Target, an ankyrin repeat protein from unclassified Poxviridae (possibly a single domain): MTRIKNKCDNEIFRLNAIKLNDGYTADIFLYCRDTDLLARFVNNKNMLDIHKRFNIYRSSIEKSIDIGRERMRVLDAAMKSIDDIDFFRYLPHHVKYFILSNLDNDKLEKISK

Starting antibody Fv (H: and L: mark its heavy and light chains, each numbered sequentially; unprefixed residues are the target's): VH: EVQLVESGGGLVQPGKSLKLSCEASGFTFSSYHMHWVRQAPGRGLESVAYISRKGKLTKYADAVKGRFTVSRDNAKNLLFLQMNILKSEDTAMYYCARGTYGYDYWGQGTMVTVSS VL: DIQMTQSPSSLPASLGDRVTINCQASQDIKFFLNWYQQKPGKAPKLLIYYADALADGVPSRFSGSGSGRDSSFTISSLESEDIGSYYCQQSYDYPFTFGPGTKLEIK

Predicted complex (target, then binder):
């Protein structure tokens, strides 16, 4: 029990030591439920092959990476579609991004049709 | 593999017109918005024109508004740039580019030289 | 239009050096910033998008950081194939303007 707890704590410590930017570390891929935040950082340099450096949390990190990638894919597809929709087409690019980020993946996929 | 191939460049006199084409392959062209980007010799990059997936929205740099028209033919996988009333400052390599968050694939460019 | 500046305009460096290029926007652009590499005689290549995301197939020695008005691009250990010009670009609002470029030369 103590040996397993120490290995878990070590992996969490190593995740916290991996900076993504000034405000975030890679531990968001273990705890964070904000799929937009996961999508924001899934292609960060320090996320490259990161799951391979972990054993205990490998599958959890892989799942969060997959969630972030899927969110990124559906956001990108919706961003490509939105400029052909009368209501949204004249908004600045960053405004469209933040509006779309408030929608779940199902709604984003409907917009992308 | 994604490919973008520009054509239609050449030497033209000021005040004349030229139409550039970009042929796309290796991806679903109608699913992407497209860009024209230019680079004057020895100079930096300039975004020139934007067109949405279905062509309902176009945008232009101020320097070319009213003179250039971007269009697309999704059935033929073609992007166009009609350049009217050409000026010497329009002399540049013209690239077509794909992407939403950035220009992720570029053609090799076609050179337009506007000179007397 | 959003004005972009870069520093330095020219950067001589040695193989293995850590190289940093800075980019400034005329207004807050949040994370909507890209970095491109252009080798002589070639089309530009996207390296970094959304300030710090690696584009597909880009080596991990390349990285970006920053938000707001100030961003930076870093090569952790310079390699001979990294010679060329580097451009930042804001993707905050159209026209998506570029910085003037930084010419990277290897001594």
């Amino acid at each position: 029990m103590t040996r397993i707890k120490n290995k878990c704590d070590n992996e969490i410590f190593r995740l916290n030591a991996i900076k993504l930017n000034d405000g975030y570390t890679a531990d968001i891929f273990l705890y964070c439920r904000d799929t937009d935040l996961l999508a924001r950082f899934v292609n960060n340099k320090n996320m490259l092959d990161i799951h391979k450096r972990f054993n205990i949390y490998r599958s959890s990190i892989e799942k969060s990476i997959d969630i972030g990638r899927e969110r990124m894919r559906v956001l990108d597809a919706a961003m490509k579609s939105i400029d052909d929709i009368d209501f949204f087409r004249y908004l600045p690019h960053h405004v469209k991004y933040f509006i779309l980020s408030n929608l779940d993946n199902d709604k984003l996929e409907k917009i992308s049709k | 593999e994604v490919q973008l191939v520009e054509s239609g460049g050449g030497l033209v006199q000021p005040g004349k017109s030229l139409k550039l084409s970009c042929e796309a392959s290796g991806f679903t062209f109608s699913s992407y918005h497209m860009h024209w980007v230019r680079q004057a010799p020895g100079r930096g990059l300039e975004s020139v024109a934007y067109i949405s997936r279905k062509g309902k929205l176009t945008k232009y740099a101020d320097a070319v508004k009213g003179r250039f028209t971007v269009s697309r033919d999704n059935a033929k996988n073609l992007l166009f740039l009609q350049m009217n009333i050409l000026k010497s400052e329009d002399t540049a390599m013209y690239y077509c580019a794909r992407g939403t968050y950035g220009y992720d694939y570029w053609g090799q460019g076609t050179m337009v030289t506007v000179s007397s | 239009d959003i004005q972009m500046t870069q520093s330095p305009s020219s950067l001589p460096a040695s193989l293995g050096d850590r190289v940093t290029i800075n980019c400034q926007a005329s207004q807050d652009i949040k994370f909507f910033l890209n970095w491109y590499q252009q080798k002589p005689g070639k089309a530009p290549k996207l390296l970094i998008y959304y300030a710090d995301a690696l584009a597909d197939g880009v080596p991990s020695r390349f990285s970006g950081s920053g938000s707001g008005r100030d961003s930076s691009f870093t090569i952790s250990s310079l390699e001979s194939e990294d010679i060329g010009s580097y451009y930042c670009q804001q993707s905050y609002d159209y026209p998506f303007t570029f910085g003037p470029g930084t010419k990277l030369e290897i001594k």

Every structure and binding outcome here is predicted by computation rather than measured.

## Design 1

What does H:L57S, in CDR-H2, do to the starting antibody?

Prediction: Computed binding goes up, and this becomes the working design. Leucine lies against D83, R89 and Y90; serine keeps D83 and R89 but leaves Y90. A small polar group may suit these charged neighbours better. Elsewhere, H:H33 gains contact with K80 and H:R53 loses a backbone hydrogen bond to D84.

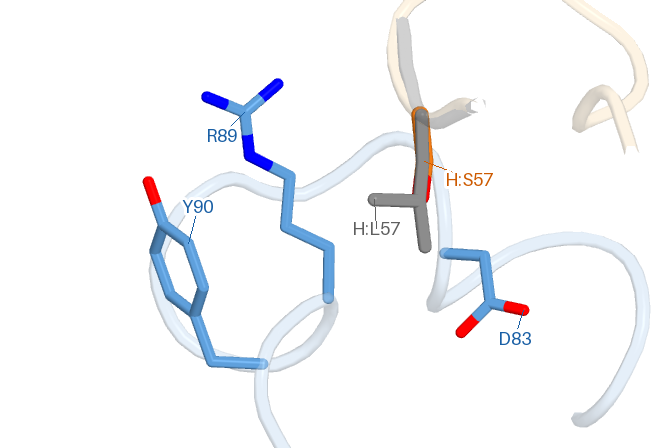
H:L57S beside D83, R89 and Y90, with the old side chain gray, the new one orange and target residues blue. Each close-up shows one of several predicted models, with close polar atoms joined by dashes; the text goes by what most predictions agree on, which may be fewer bonds.

## Design 2

How does H:G55D, in the same loop, fare?

Prediction: It is expected to reduce affinity and is dropped. Glycine only grazes D84, and aspartate finds no lasting partner. H:R53 gains a salt bridge to D84, but H:S52, H:K54 and H:K56 lose their hydrogen bonds to it. Charge repulsion or the loss of glycine's flexibility may disturb the loop.

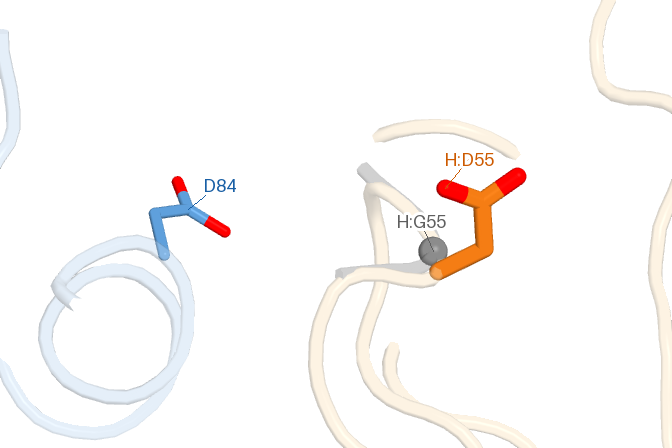
H:G55D near D84.

## Design 3

What follows from L:D52S in CDR-L2?

Prediction: A large loss, so the working design stands. Aspartate forms a salt bridge with R40, which neutral serine cannot. The complex can no longer be modelled reliably, so it is only an inference that this particular design depends on that pairing.

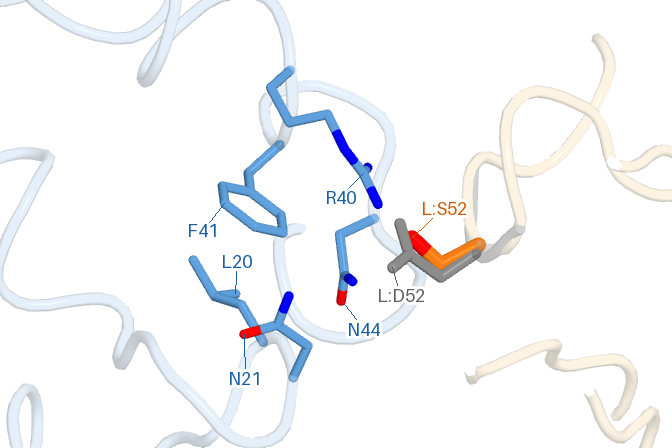
L:D52S laid onto the earlier design's pose, with L20, N21, R40, F41 and N44.

## Design 4

What is the effect of L:Y92L in CDR-L3?

Prediction: It is predicted to destabilize the complex greatly and is discarded. Tyrosine rests against H94 and hydrogen-bonds to it through both backbone and side chain. With leucine, the binding arrangement is too uncertain to show what goes amiss.

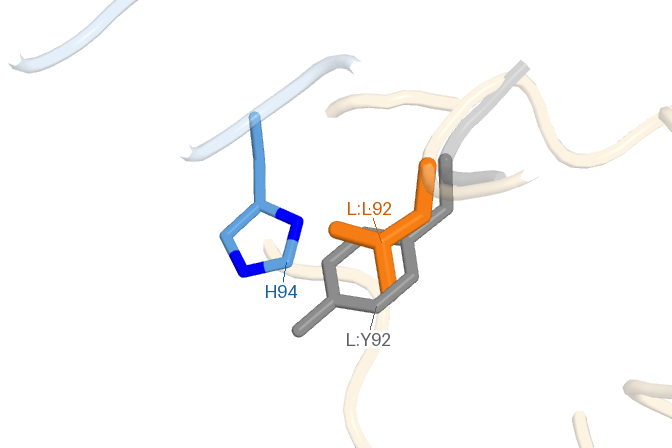
L:Y92L next to H94.

## Design 5

What happens when H:R53K, L:F32L and L:L54V are combined?

Prediction: Computed binding goes down sharply, and none is kept. Beforehand, H:R53 touches K80 and hydrogen-bonds to S81, L:F32 nestles among H93, H94, Y97 and F98, and L:L54 meets N43 and K45. Losing a ring from that aromatic cluster could be costly, but no dependable model emerges and no single mutation can be blamed.

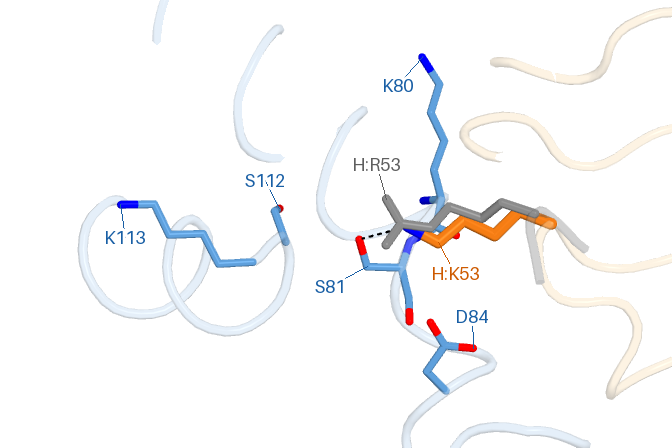
H:R53K with K80, S81, D84, S112 and K113.

## Design 6

And H:R53L with H:K54N and L:Y49N?

Prediction: The set is predicted to be tolerated, without displacing the working design. H:L53 gives up S81 but keeps K80 and bonds to D84 through its backbone. H:N54 retains lysine's backbone bond to D84, which needs no positive charge. Framework residue L:N49 loses tyrosine's contacts with N43 and M72, while H:Y101 shifts from M72 to D76 and M79. Gains and losses may cancel.

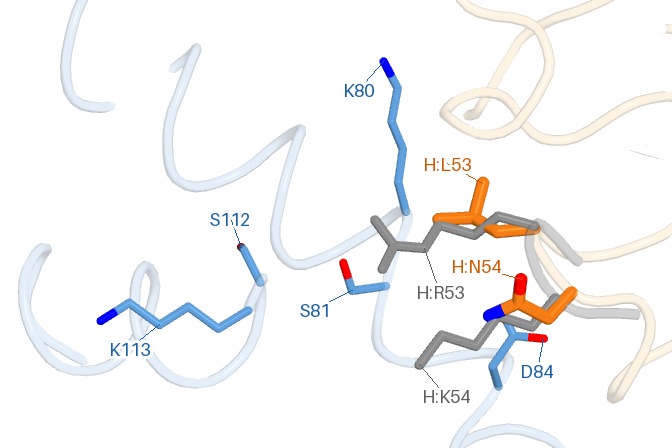
H:R53L and H:K54N with K80, S81, D84, S112 and K113.

## Design 7

How does the complex respond to L:D93Y in CDR-L3?

Prediction: The mutation is predicted to be very damaging and is set aside. Aspartate sits against P92. A bulky ring may crowd this spot, but the variant's placement is too unsure to confirm that.

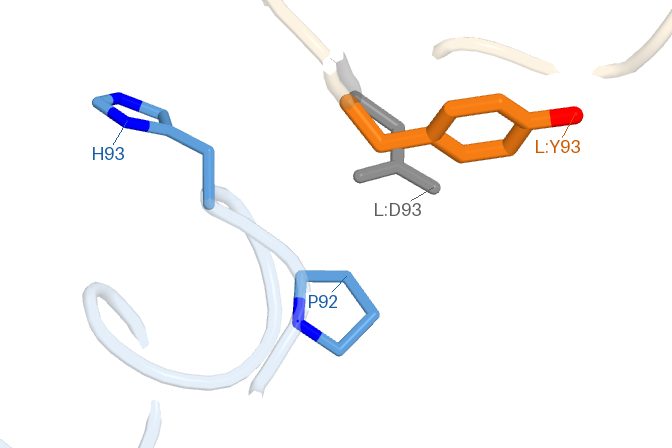
L:D93Y beside P92 and H93.

## Design 8

What comes of H:Y32N and H:H33Q in CDR-H1, together with L:A53S in CDR-L2?

Prediction: A large gain, and all are carried into the working design. H:N32 hydrogen-bonds to K80, which tyrosine merely leans on. H:Q33 stays against K80 but bonds to the backbone of M79, where histidine bonds to that of K80. L:S53 touches N43, as alanine does. H:T100 also gains a bond to D76, and H:R53 one to the S112 backbone. Amides plausibly suit this polar stretch of helix, though the credit belongs to the set.

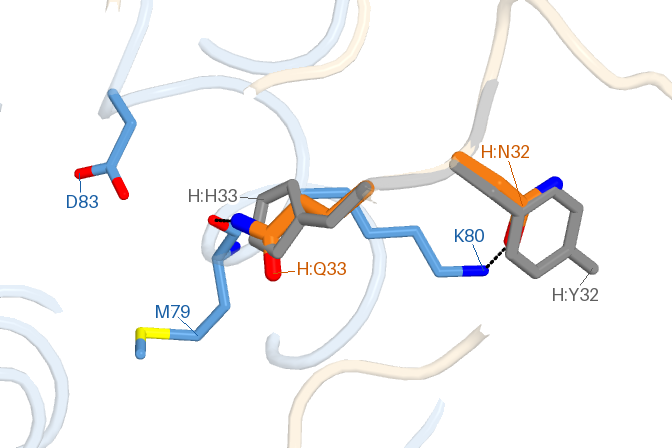
H:H33Q and H:Y32N with M79, K80 and D83.

## Design 9

What does adding a hydroxyl through L:F32Y do in CDR-L1?

Prediction: Computed binding goes down, so phenylalanine stays. Tyrosine keeps H93, H94 and Y97 but loses F98. L:K30 also parts from F98, and L:F31 from both Y97 and F98. The hydroxyl seems to loosen a closely fitted aromatic cluster.

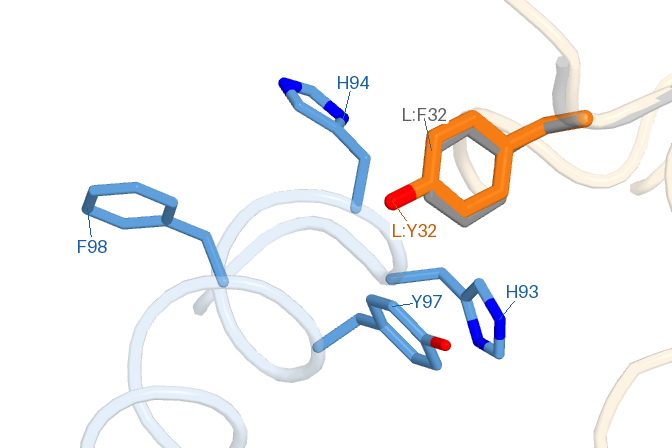
L:F32Y among H93, H94, Y97 and F98.

## Design 10

How do H:K59R, L:F31L and L:S53Q fare together?

Prediction: They are expected to reduce affinity substantially and are not adopted. H:R59 bonds to the R89 backbone, whereas lysine sits near the like-charged K96. L:Q53 adds bonds to the backbones of R40 and N43. But L:L31 keeps only R40, losing Y97 and F98, and L:K30 and L:F32 also leave F98. The lost aromatic packing may outweigh the new bonds, though it is not tested alone.

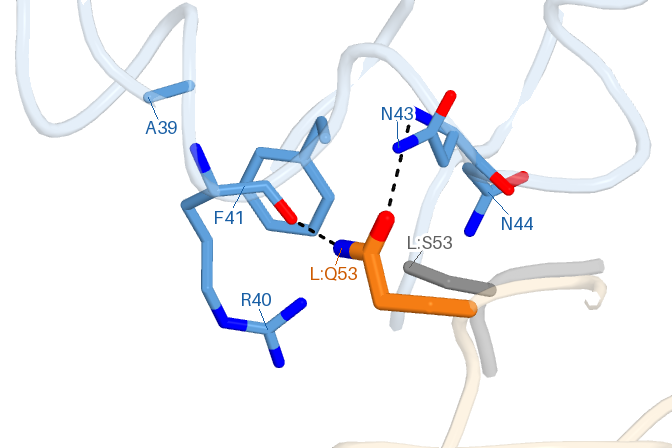
L:S53Q with A39, R40, F41, N43 and N44.

## Design 11

What about H:S31R, L:D52M and L:Y92W?

Prediction: Together they are predicted to destabilize the complex markedly, leaving the working design as it is. H:R31 only brushes S112, much as serine brushes K80. L:M52 trades the R40 salt bridge for contact with N43. L:W92 turns to H93 and Y97, abandoning tyrosine's bonds to H94. The larger side chains may shift the light chain, but their separate effects are unknown.

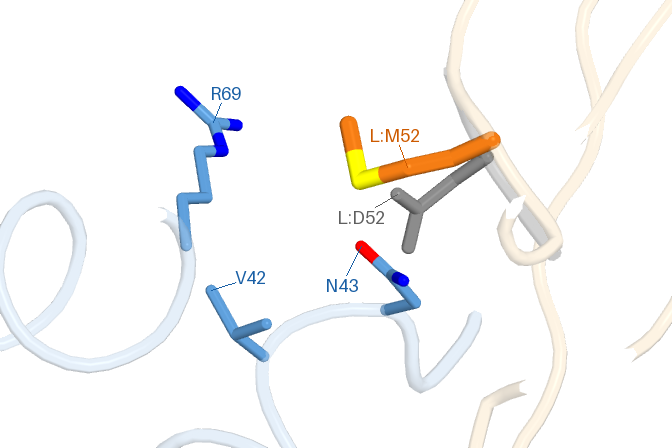
L:D52M with V42, N43 and R69, the old binder laid onto the new pose.

## Design 12

What does removing a hydroxyl through L:Y92F do?

Prediction: Computed binding holds about level, and tyrosine is retained. Phenylalanine loses the side-chain hydrogen bond to H94 but preserves the packing and backbone bonds, so the hydroxyl appears dispensable.

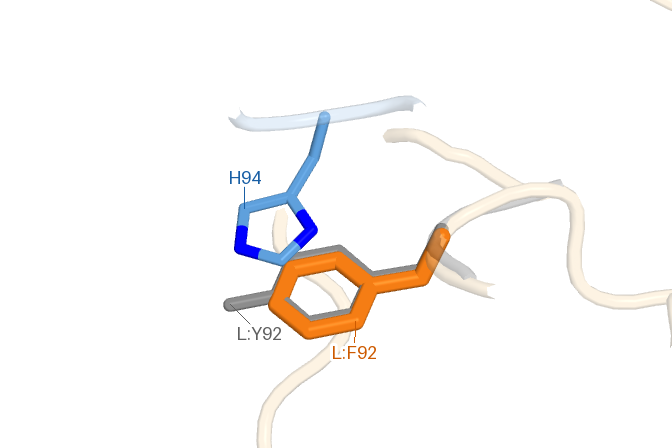
L:Y92F next to H94.

## Design 13

And L:Y92T at the same position?

Prediction: This too is predicted to be tolerated, and the working design is unchanged. Threonine keeps the packing and backbone bonds at H94 and adds a backbone bond to H93, while H:T100 loses D76. Backbone placement seems to matter more than a ring. The contacts do not explain why leucine fares so poorly in the earlier background.

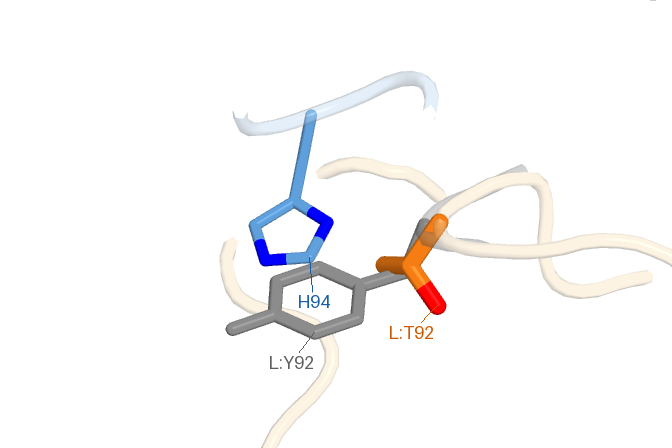
L:Y92T next to H94.

## Design 14

What results from H:S52N, H:K54R and H:K56H in CDR-H2?

Prediction: No clear gain or loss, so they are not carried forward. H:N52 keeps serine's bond to D84 but leaves D83. H:R54 exchanges a backbone bond to D84 for a salt bridge, and H:R53 gains one too. H:H56 still touches D84 but loses lysine's backbone bonds to it and R89. The new charge pairs may simply offset what is lost.

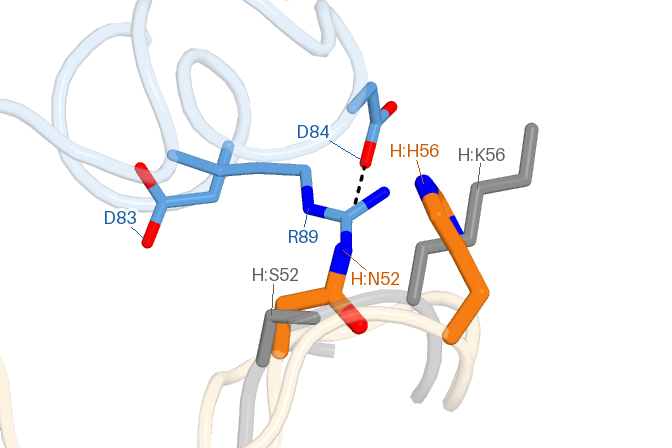
H:K56H and H:S52N with D83, D84 and R89.

## Design 15

How does H:Y101R in CDR-H3 affect binding?

Prediction: Expected affinity is about the same, and tyrosine stays. It scarcely reaches D76, whereas arginine forms a salt bridge there and lies along M72. H:T100 loses its own bond to D76, so the target may just be swapping partners.

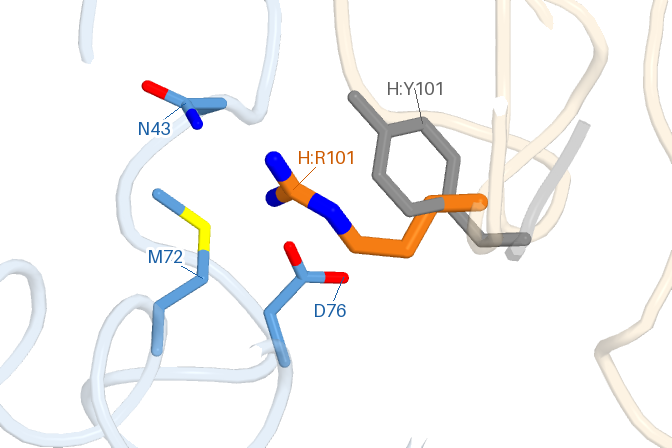
H:Y101R with N43, M72 and D76.

## Design 16

What does shortening a side chain through H:Q33N do?

Prediction: The mutation is predicted to be neutral and is not kept. Asparagine only skims M79 and K80, losing glutamine's bond to the M79 backbone. That bond may be inessential, or a new one from the H:G55 backbone to D84 may compensate.

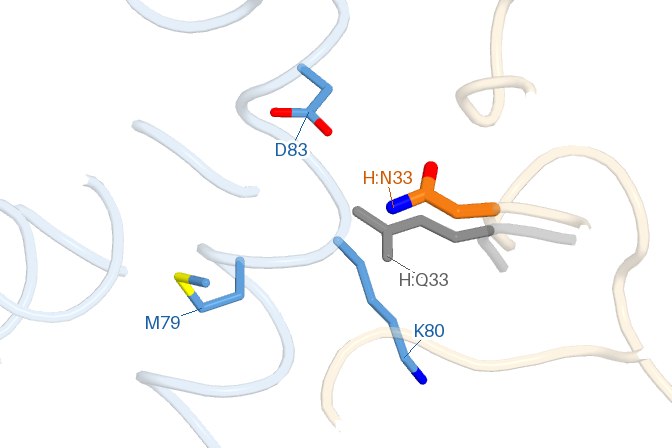
H:Q33N with M79, K80 and D83.

## Design 17

What does L:D52S do in the present working design?

Prediction: It is expected to enhance affinity and is adopted. Serine gives up the R40 salt bridge, touches N21 and hydrogen-bonds to N44. L:S53 bonds to the R40 backbone in place of L:Y50, while framework residues L:G66 and L:S67 bond to N21 and D22.

The same mutation is a large predicted loss in design 3, before H:Y32N, H:H33Q and L:A53S. The neighbouring L:S53 may be what makes the salt bridge expendable, though no design isolates it.

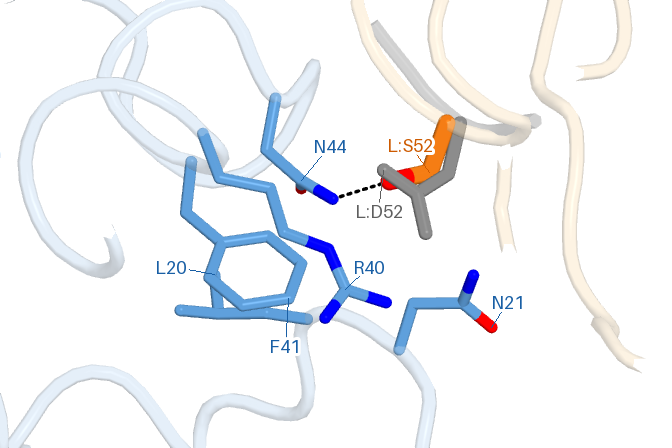
L:D52S with L20, N21, R40, F41 and N44.

## What the target wants

The best design overall carries H:Y32N, H:H33Q, H:L57S, L:D52S and L:A53S. It has a confidently modelled interface and a large predicted gain over the start.

Final sequence: VH: EVQLVESGGGLVQPGKSLKLSCEASGFTFSSNQMHWVRQAPGRGLESVAYISRKGKSTKYADAVKGRFTVSRDNAKNLLFLQMNILKSEDTAMYYCARGTYGYDYWGQGTMVTVSS VL: DIQMTQSPSSLPASLGDRVTINCQASQDIKFFLNWYQQKPGKAPKLLIYYASSLADGVPSRFSGSGSGRDSSFTISSLESEDIGSYYCQQSYDYPFTFGPGTKLEIK

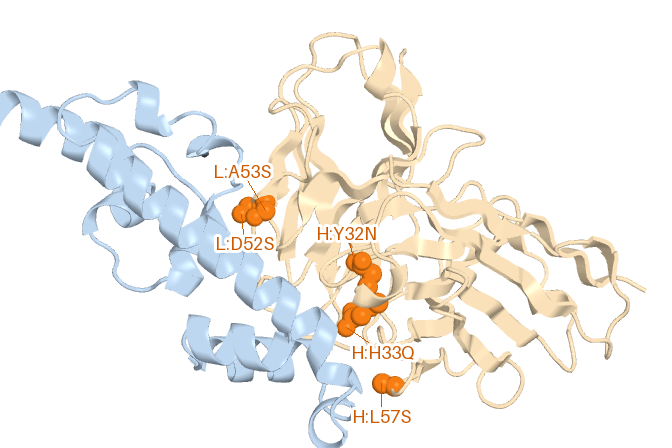
The whole final complex, with the target pale blue, the binder pale orange and side chains that differ from the start as orange spheres.

On the heavy chain, the predictions favor polar partners for the surface from M79 to R89: amides at H:32 and H:33, serine at H:57, and H:Y50 bonded to D83. Glycine is preferred to aspartate at H:55, within the loop that holds D84. Extra salt bridges to D76 or D84 bring no clear predicted benefit.

On the light chain, they favor phenylalanines at L:31 and L:32 against Y97 and F98, and an L:92 residue that maintains backbone bonds to H94, as tyrosine, phenylalanine and threonine do. Serines at L:52 and L:53 suit the patch around N21, R40 and N44, but L:S52 is favored only alongside the design 8 mutations.

The predictions argue against tyrosine at L:32 or L:93 and leucine at L:92. Leucine at L:31 or L:32, methionine at L:52 and tryptophan at L:92 are also suspect, though seen only in combinations.